# Reading a Nanobody Interface: Strand, Helix and Scattered Charge

This site poses a mixed chemical problem. An exposed strand edge and a neighboring helix offer greasy and aromatic surface, while acidic and basic residues sit close by. A binder has to cover the first without mishandling the second. Which side chains manage both?

The target is DNA polymerase III subunit beta from an unclassified member of the Bacteroidota; the sequence may be only one domain of it. The binder is a nanobody, which reaches its target through three loops, CDR1, CDR2 and CDR3. All structures and outcomes here are computed from models of the interface, and none has been measured, so whether any of these designs really binds is unknown.

Target sequence: MREDLDDIVECLRGHEHVEAAWLFGSLAQGRERPGSDLDVAVLGERPLSATDKKQLIERLARVSGRPVDLIDLQATRGPIVGRVLQDGTLLFCDDTVLYAELIKRWWFDQADWLPYRRRILKDRRERWMRS

Starting nanobody: QVQLVESGGGSVQAGGSLRLSCAASGRTIGNYTMAWFRQAPGKERENVAVIFQLNVITYYAESVKGRFTISRDNAKNTVYLQMNSLKPEDTAVYYCAATQRFPYYPDDESEYDYWGQGTQVTVSS

Predicted complex (target, then binder):
Amino acid sequence: MREDLDDIVECLRGHEHVEAAWLFGSLAQGRERPGSDLDVAVLGERPLSATDKKQLIERLARVSGRPVDLIDLQATRGPIVGRVLQDGTLLFCDDTVLYAELIKRWWFDQADWLPYRRRILKDRRERWMRS
Amino acid sequence: QVQLVESGGGSVQAGGSLRLSCAASGRTIGNYTMAWFRQAPGKERENVAVIFQLNVITYYAESVKGRFTISRDNAKNTVYLQMNSLKPEDTAVYYCAATQRFPYYPDDESEYDYWGQGTQVTVSS
């Protein structure tokens, strides 16, 4: 329900250490079941403390009525970051500089940035075809 | 449910400039990734430029980098392509495209869900 999403956004936006948030997983894709988790990713200037994370999970569980999986993107590396950015739904972003920094970090963490990787593979294929 | 309409195409001499517009209707596009593609006669459609959600990042094909600028005006729900120092090689039909997602391959047309009908750009020697 869209009103439930508004409550989730208000909960996240009200937290002083959260500047951006995404919904991901089954809810973001419209495949949720009654028992589906609420999969949320957040971004702030610094990693959430264990206390902050616990408080957010508890509040989100109350407003959504669902088990909560909370990912702190400032503290997280690896494939989950790409899944959130690419398959998730941006709920809000109050700091576009921070969002751009996350994207750049994710870009460098991948062994080859996608457009750059295509350029390398193209160059390799052309060399192969000449030999 | 997003409808895209391109305009601003036309004929221009080499070295000239054009500004293409892509007006969106049906939904606000500020949270969309928007792109321009082009297709010259007898060639595959290729990406020209991308503007990611909230204007956080722009991306340009190497052939247009430094000459073209993509931008978005959220108040007008419109995306622009400013094309400077135009060359005959830039002659093509230009298409506006949109997606709500952050694309894996921003230059791959399969990543985009909504497309305009295209506007012709012709650059004379």
């Amino acid at each position: 329900m869209r009103e439930d999403l508004d409550d989730i956004v208000e909960c996240l936006r009200g937290h002083e250490h959260v500047e951006a948030a995404w919904l991901f997983g089954s809810l973001a894709q419209g495949r949720e079941r009654p028992g589906s988790d609420l999969d949320v990713a957040v971004l702030g200037e610094r990693p959430l403390s264990a206390t902050d994370k616990k408080q957010l999970i508890e509040r989100l569980a109350r407003v959504s009525g669902r088990p909560v999986d909370l990912i702190d993107l400032q503290a997280t590396r690896g494939p989950i970051v790409g899944r959130v950015l690419q398959d998730g739904t941006l709920l809000f972003c109050d700091d576009t500089v921070l969002y751009a920094e996350l994207i750049k970090r994710w870009w460098f963490d991948q062994a080859d940035w996608l457009p750059y990787r295509r350029r390398i593979l193209k160059d390799r294929r052309e060399r192969w075809m000449r030999s | 449910q997003v409808q895209l309409v391109e305009s601003g195409g036309g004929s221009v001499q080499a070295g000239g400039s054009l500004r293409l517009s892509c007006a969106a209707s049906g939904r606000t596009i500020g949270n969309y990734t928007m792109a321009w593609f082009r297709q010259a006669p007898g060639k595959e459609r290729e990406n020209v430029a991308v503007i990611f959600q909230l204007n956080v990042i722009t991306y340009y094909a190497e052939s247009v980098k430094g000459r073209f600028t993509i931008s978005r005006d959220n108040a007008k729900n419109t995306v622009y392509l400013q094309m400077n120092s135009l060359k005959p090689e830039d002659t093509a039909v230009y298409y506006c495209a949109a997606t709500q997602r952050f694309p894996y391959y921003p230059d791959d047309e399969s990543e985009y869900d909504y497309w305009g009908q295209g506007t012709q750009v012709t650059v004379s020697s």

Residues are numbered sequentially along each chain. In the starting model, CDR2 of the binder lies over target residues Leu90, Cys93, Thr96, Tyr99 and Ile103. CDR3 reaches Leu85, Gln86 and Trp106, with binder Arg101 paired to target Asp87 and binder Asp107 paired to target Arg118. This design is the first incumbent. Each mutant is compared with the incumbent of its moment and replaces it only if it is predicted to do better.

## The middle of CDR2, over the helix

What does the replacement Val56 to Gln do?

Prediction: strongly damaging, so the incumbent stays. Val56 rests against target Thr96 and Tyr99. With Gln56, the model no longer settles on a trustworthy placement. A likely reason is that Gln brings a polar amide to a spot where a small greasy side chain was at home.

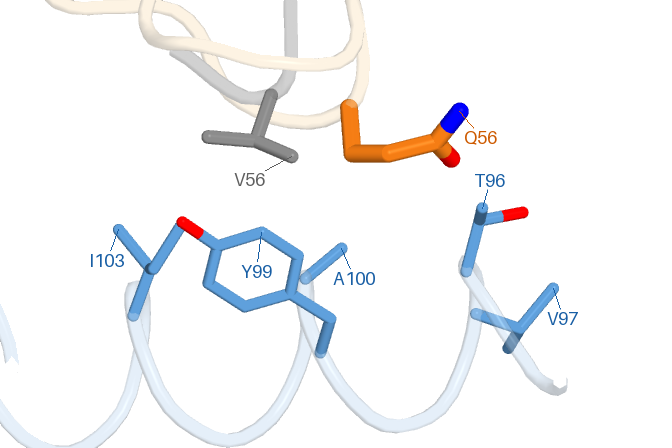
Val56 to Gln in close-up, with the old side chain gray, the new one orange, and target residues Thr96, Val97, Tyr99, Ala100 and Ile103 blue. Each close-up shows one of several predicted models, with close polar atoms joined by dashes; the text counts only contacts that most of the models share.

## The far end of CDR3, near Arg118

What if Asp107 to Asn removes a negative charge from the binder?

Prediction: tolerated, with essentially no change, and the incumbent stays. The salt bridge from Asp107 to target Arg118 disappears. In its place, the Asn107 side chain hydrogen-bonds to the backbone of target Pro115 and rests against that residue, while binder Ile57 picks up target Lys104. The new contacts may offset the lost charge pair.

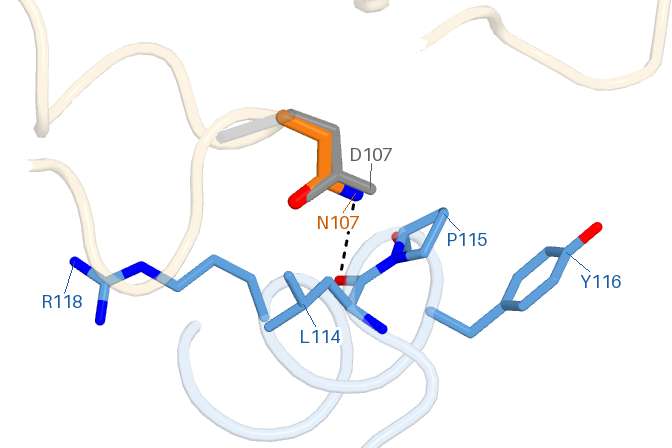
Asp107 to Asn, with the old binder laid onto the new pose, beside target residues Leu114, Pro115, Tyr116 and Arg118.

And if the same position is cut back further, Asp107 to Ser?

Prediction: again about level with the incumbent, which is kept. This time the salt bridge to target Arg118 goes and nothing steady takes its place at position 107. Since both replacements lose the charge pair at no predicted cost, that pair probably contributes little here, perhaps because water already satisfies both charges well.

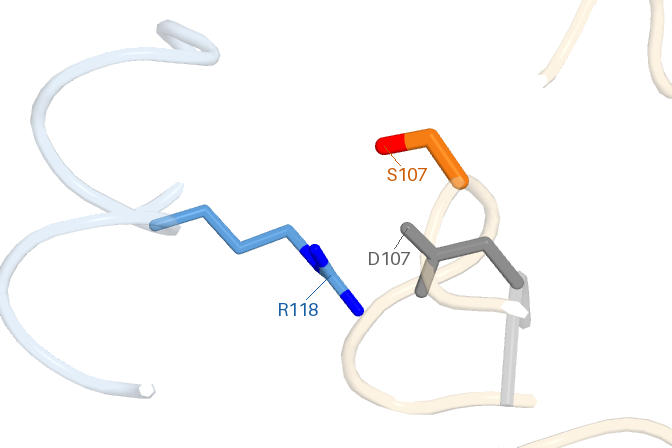
Asp107 to Ser, shown with target residue Arg118.

## CDR2 again, between strand and helix

How does the interface respond to Leu54 to His?

Prediction: the modelled interaction gets weaker, and the incumbent stays. Leu54 touches target Leu90, Cys93 and Tyr99, bridging strand and helix. The His54 mutant has no reliable modelled pose. His is more polar than Leu, which probably suits this largely greasy surface less well.

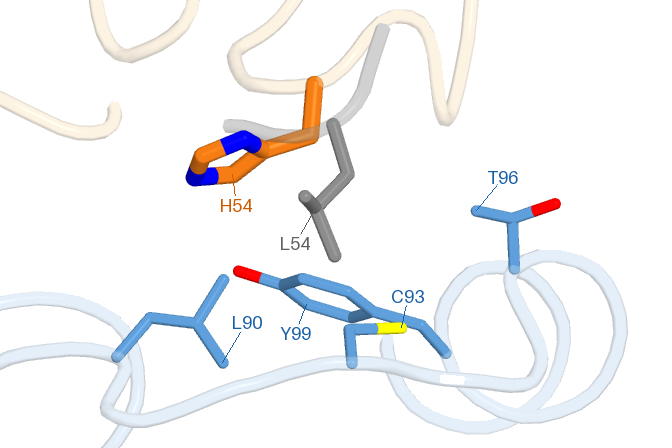
Leu54 to His, shown with target residues Leu90, Cys93, Thr96 and Tyr99.

Does Ile57 to Met, a swap of one greasy side chain for another, matter?

Prediction: hardly at all; predicted affinity is about the same, and the incumbent stays. Ile57 sits against target Ile103, and Met57 does the same. Both side chains are uncharged and hydrophobic, which plausibly explains why they are interchangeable in the model.

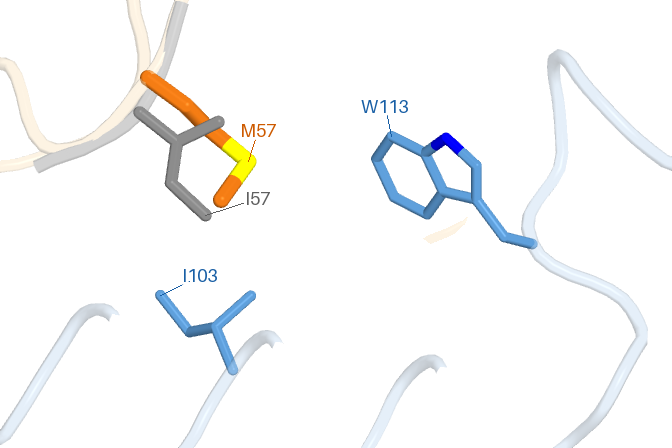
Ile57 to Met, shown with target residues Ile103 and Trp113.

What follows from Val56 to Phe, a much larger side chain at a position already visited?

Prediction: advantageous, and this mutant becomes the incumbent. Where Val56 met target Thr96 and Tyr99, Phe56 meets Tyr99, Ala100, Ile103 and Trp107. The whole pose shifts: binder Asn31 now touches target Leu90, while Ile57 lets go of Ile103, Tyr105 of Leu114, and Asp107 of Arg118. The larger aromatic surface probably helps, though the shift makes its share hard to separate.

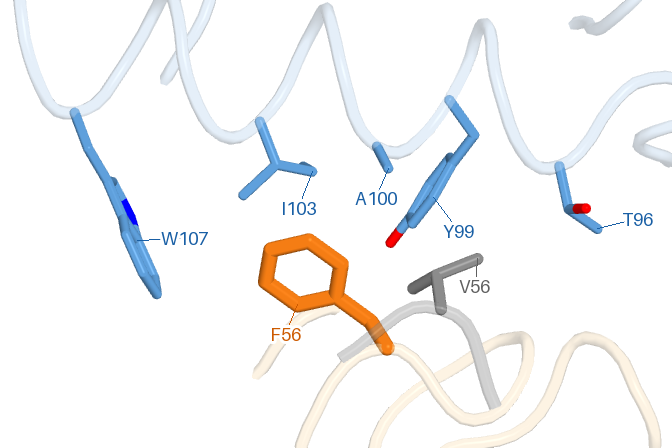
Val56 to Phe, shown with target residues Thr96, Tyr99, Ala100, Ile103 and Trp107.

With Phe56 now in place, what does Phe56 to Arg do?

Prediction: a large loss, so Phe56 stays. The aromatic ring's contacts with target Tyr99, Ala100, Ile103 and Trp107 are given up, and the model finds no dependable arrangement for Arg56. A positive charge is costly to bury among greasy groups, a reading that agrees with the poor forecast for polar Gln at this position.

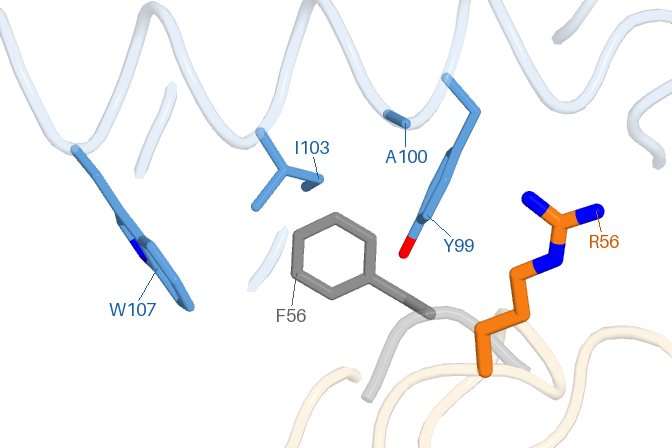
Phe56 to Arg, laid onto the earlier design's pose, near target residues Tyr99, Ala100, Ile103 and Trp107.

What about Tyr59 to Met, toward the edge of the loop?

Prediction: very damaging, and the incumbent stays. The contacts do not explain it. Tyr59 touched target Pro115 in the starting model but has no steady target contact in the incumbent, and the Met59 mutant gives no pose firm enough to interpret. Tyr59 may matter to the binder's own loop, but that is only a guess.

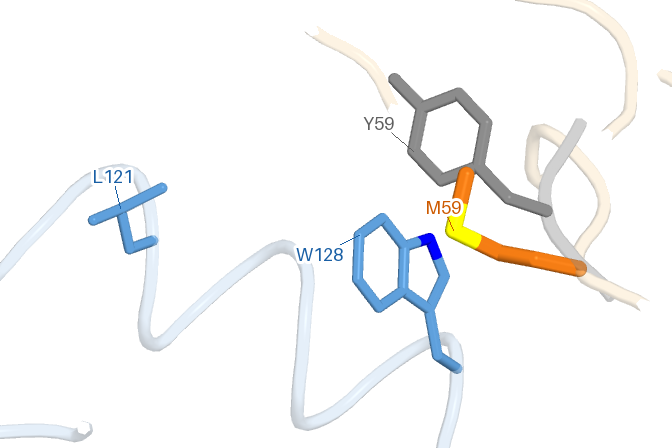
Tyr59 to Met, shown with target residues Leu121 and Trp128.

Can position 54 take an aromatic ring, Leu54 to Tyr?

Prediction: no; the predicted effect is strongly negative, and the incumbent is retained. Leu54 now touches target Thr96 as well as Leu90, Cys93 and Tyr99. Once Tyr54 is introduced, confidence in the modelled complex is lost. Tyr is bulkier than Leu and carries a hydroxyl, so size, polarity or both may be at fault.

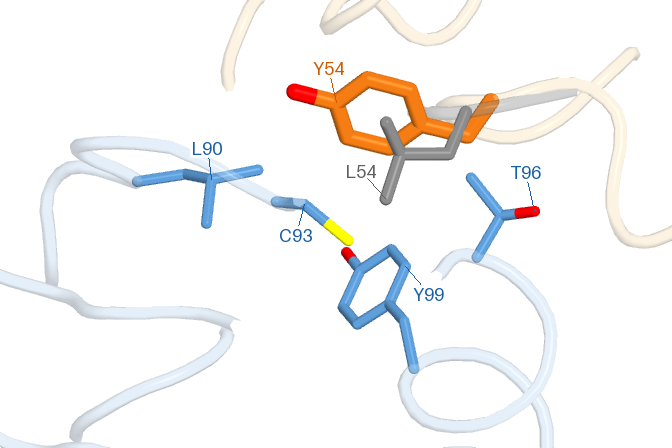
Leu54 to Tyr, shown with target residues Leu90, Cys93, Thr96 and Tyr99.

## The tip of CDR3, along the strand edge

What does Arg101 to Trp do beside an acidic target residue?

Prediction: predicted affinity is far lower, and the incumbent stays. Arg101 lies against target Gln86 and Asp87, and the Trp101 mutant has no convincing placement. Trp cannot offer the positive charge that suits Asp87, and it is also bulkier, so the lost charge is a likely reason but not an isolated one.

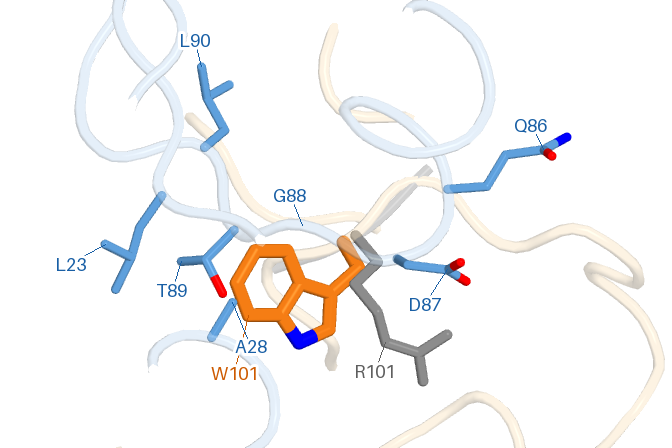
Arg101 to Trp, laid onto the earlier design's pose, near target residues Leu23, Ala28, Gln86, Asp87, Gly88, Thr89 and Leu90.

Is Phe102 to Leu, which stays greasy but gives up the ring, a safe exchange?

Prediction: it is severely damaging, so Phe102 remains. In the incumbent, Phe102 touches target Leu85, Ile103, Trp106 and Trp107, and its backbone hydrogen-bonds with the backbone of Leu85. The Leu102 mutant yields no pose worth trusting. Being hydrophobic is apparently not enough; the missing aromatic surface beside two Trp residues is the probable reason.

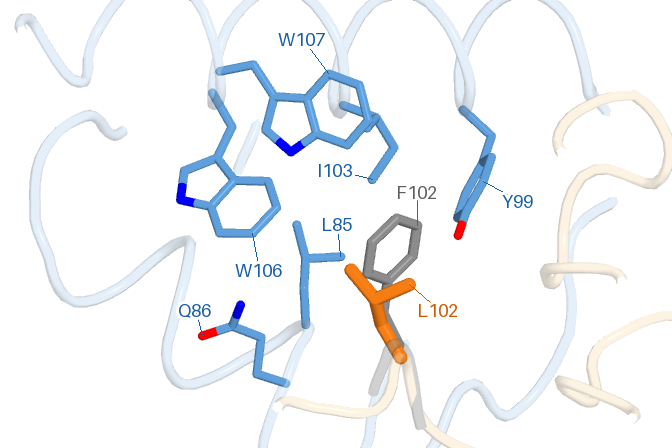
Phe102 to Leu, laid onto the earlier design's pose, near target residues Leu85, Gln86, Tyr99, Ile103, Trp106 and Trp107.

What does Tyr104 to Lys change, trading a ring for a flexible, positively charged chain?

Prediction: a gain, and the mutant becomes the incumbent. The listed contacts do not account for it. Tyr104 touches target Gln86, and so does Lys104. The pose shifts, and binder Arg27 even ends up near target Arg2, a pairing of like charges that should not help.

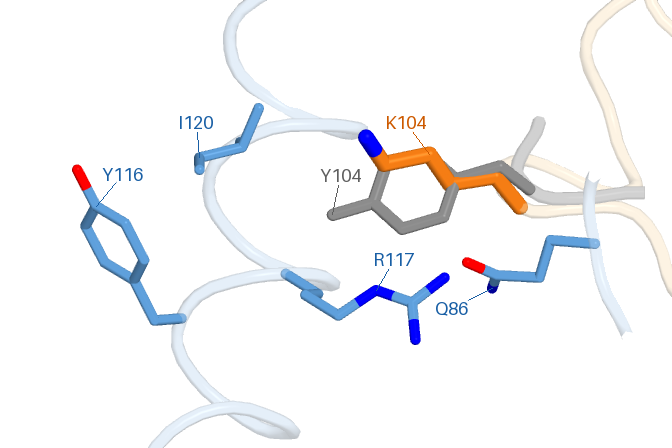
Tyr104 to Lys, shown with target residues Gln86, Tyr116, Arg117 and Ile120.

Would Lys104 to Asn, a shorter and neutral side chain, serve as well?

Prediction: no, the modelled interaction becomes weaker and Lys104 is kept. On paper the contacts look richer: Asn104 still touches target Gln86, hydrogen-bonds to Gln86 and Arg117, and adds a hydrogen bond from its own backbone to Arg117. The result is therefore unexplained, and a reminder that counting hydrogen bonds does not rank designs.

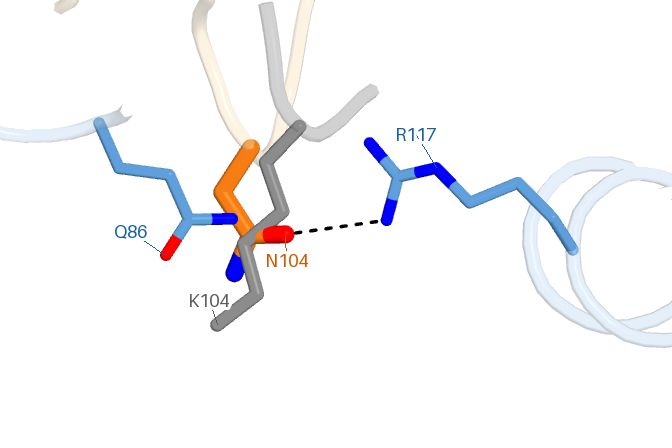
Lys104 to Asn, shown with target residues Gln86 and Arg117.

## CDR1 at the strand

What happens when Asn31 to Val swaps a polar side chain for a greasy one?

Prediction: advantageous, and Val31 joins the incumbent. Asn31 touched target Leu90 and hydrogen-bonded to its backbone. Val31 gives up that bond but covers both Leu90 and Phe92. As the pose shifts, the side chain of binder Gln100 forms a hydrogen bond to the Leu90 backbone, and Arg27 moves away from target Arg2. Greasy contact with the strand probably helps, alongside these other changes.

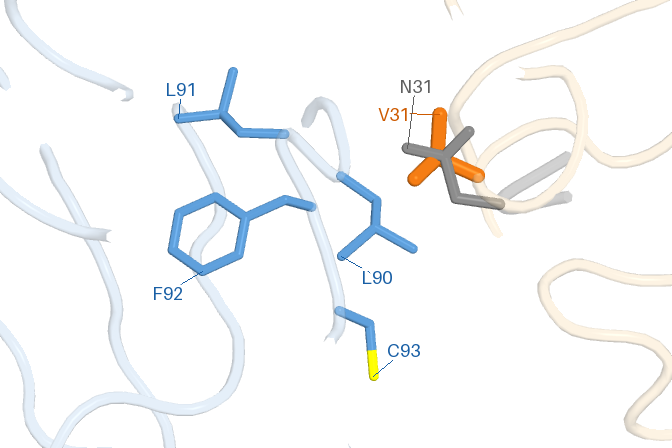
Asn31 to Val, shown with target residues Leu90, Leu91, Phe92 and Cys93.

## Leu54 once more, and its neighbors

If bulk is unwelcome at position 54, does Leu54 to Ser do better?

Prediction: no, it is heavily damaging, and the incumbent stays. Leu54 spans target Leu90, Cys93, Thr96 and Tyr99, while Ser54 keeps only Tyr99. The pose moves too: Phe56 leaves Tyr99 and Ile103 for Val97, though Gln53 gains Tyr99 and Ile57 gains Ile103. Ser is probably too small and too polar to cover the greasy surface.

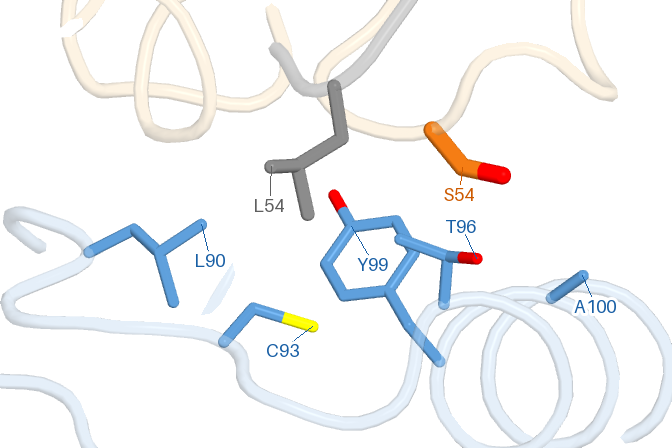
Leu54 to Ser, shown with target residues Leu90, Cys93, Thr96, Tyr99 and Ala100.

## The outer side of CDR3

What does Tyr105 to Glu do to the balance of charge?

Prediction: tolerated, with no real change, so the incumbent stands. Neither Tyr105 nor Glu105 makes steady contact with the target. Binder Lys104 does gain a salt bridge to target Asp87, yet the forecast does not move, perhaps because a charge pair at a watery surface gains little.

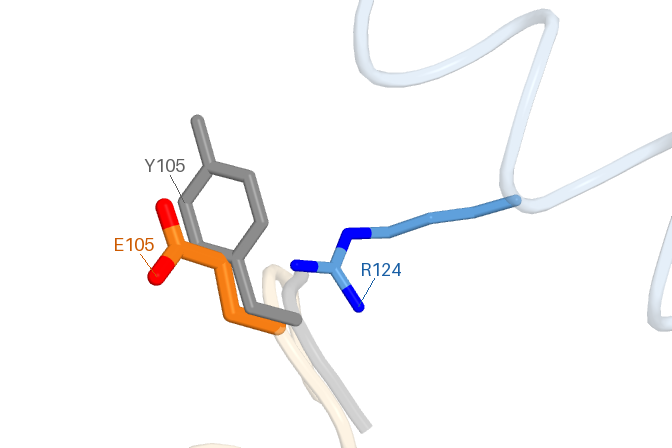
Tyr105 to Glu, shown with target residue Arg124.

## The assembled interface

The overall best is the incumbent left standing, the starting nanobody with Val56 to Phe, Tyr104 to Lys and Asn31 to Val. It is predicted to be far better than the start, with a confident modelled interface.

Final nanobody: QVQLVESGGGSVQAGGSLRLSCAASGRTIGVYTMAWFRQAPGKERENVAVIFQLNFITYYAESVKGRFTISRDNAKNTVYLQMNSLKPEDTAVYYCAATQRFPKYPDDESEYDYWGQGTQVTVSS

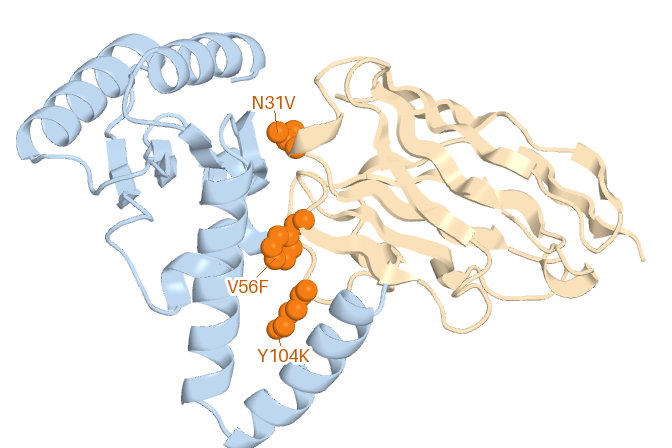
The whole final complex, with the target pale blue, the binder pale orange, and the side chains that differ from the start as orange spheres.

## What this target wants from a binder

The predictions favor a greasy core held by a few particular shapes. Position 56 is best served by an aromatic Phe over target Tyr99, Ala100 and Ile103; Val is workable, while polar Gln and charged Arg are to be avoided. Position 54 favors Leu, since His, Tyr and Ser are all predicted to be worse. Position 102 favors Phe over Leu beside target Trp106, and position 31 favors Val over Asn against Leu90 and Phe92, though the pose shifted with that replacement.

Near target Asp87 and Gln86, the predictions favor keeping Arg101 and placing Lys at 104, although the advantage of Lys over Tyr and Asn is not explained by contacts. Tyr59 is best left alone, for reasons the model does not show.

Positions 57, 105 and 107 look forgiving of the few replacements tried, and the salt bridge to Arg118 appears dispensable. Gln53, Thr58 and Gln100 also make hydrogen bonds in the final model, but no mutant tests them, so their importance remains open.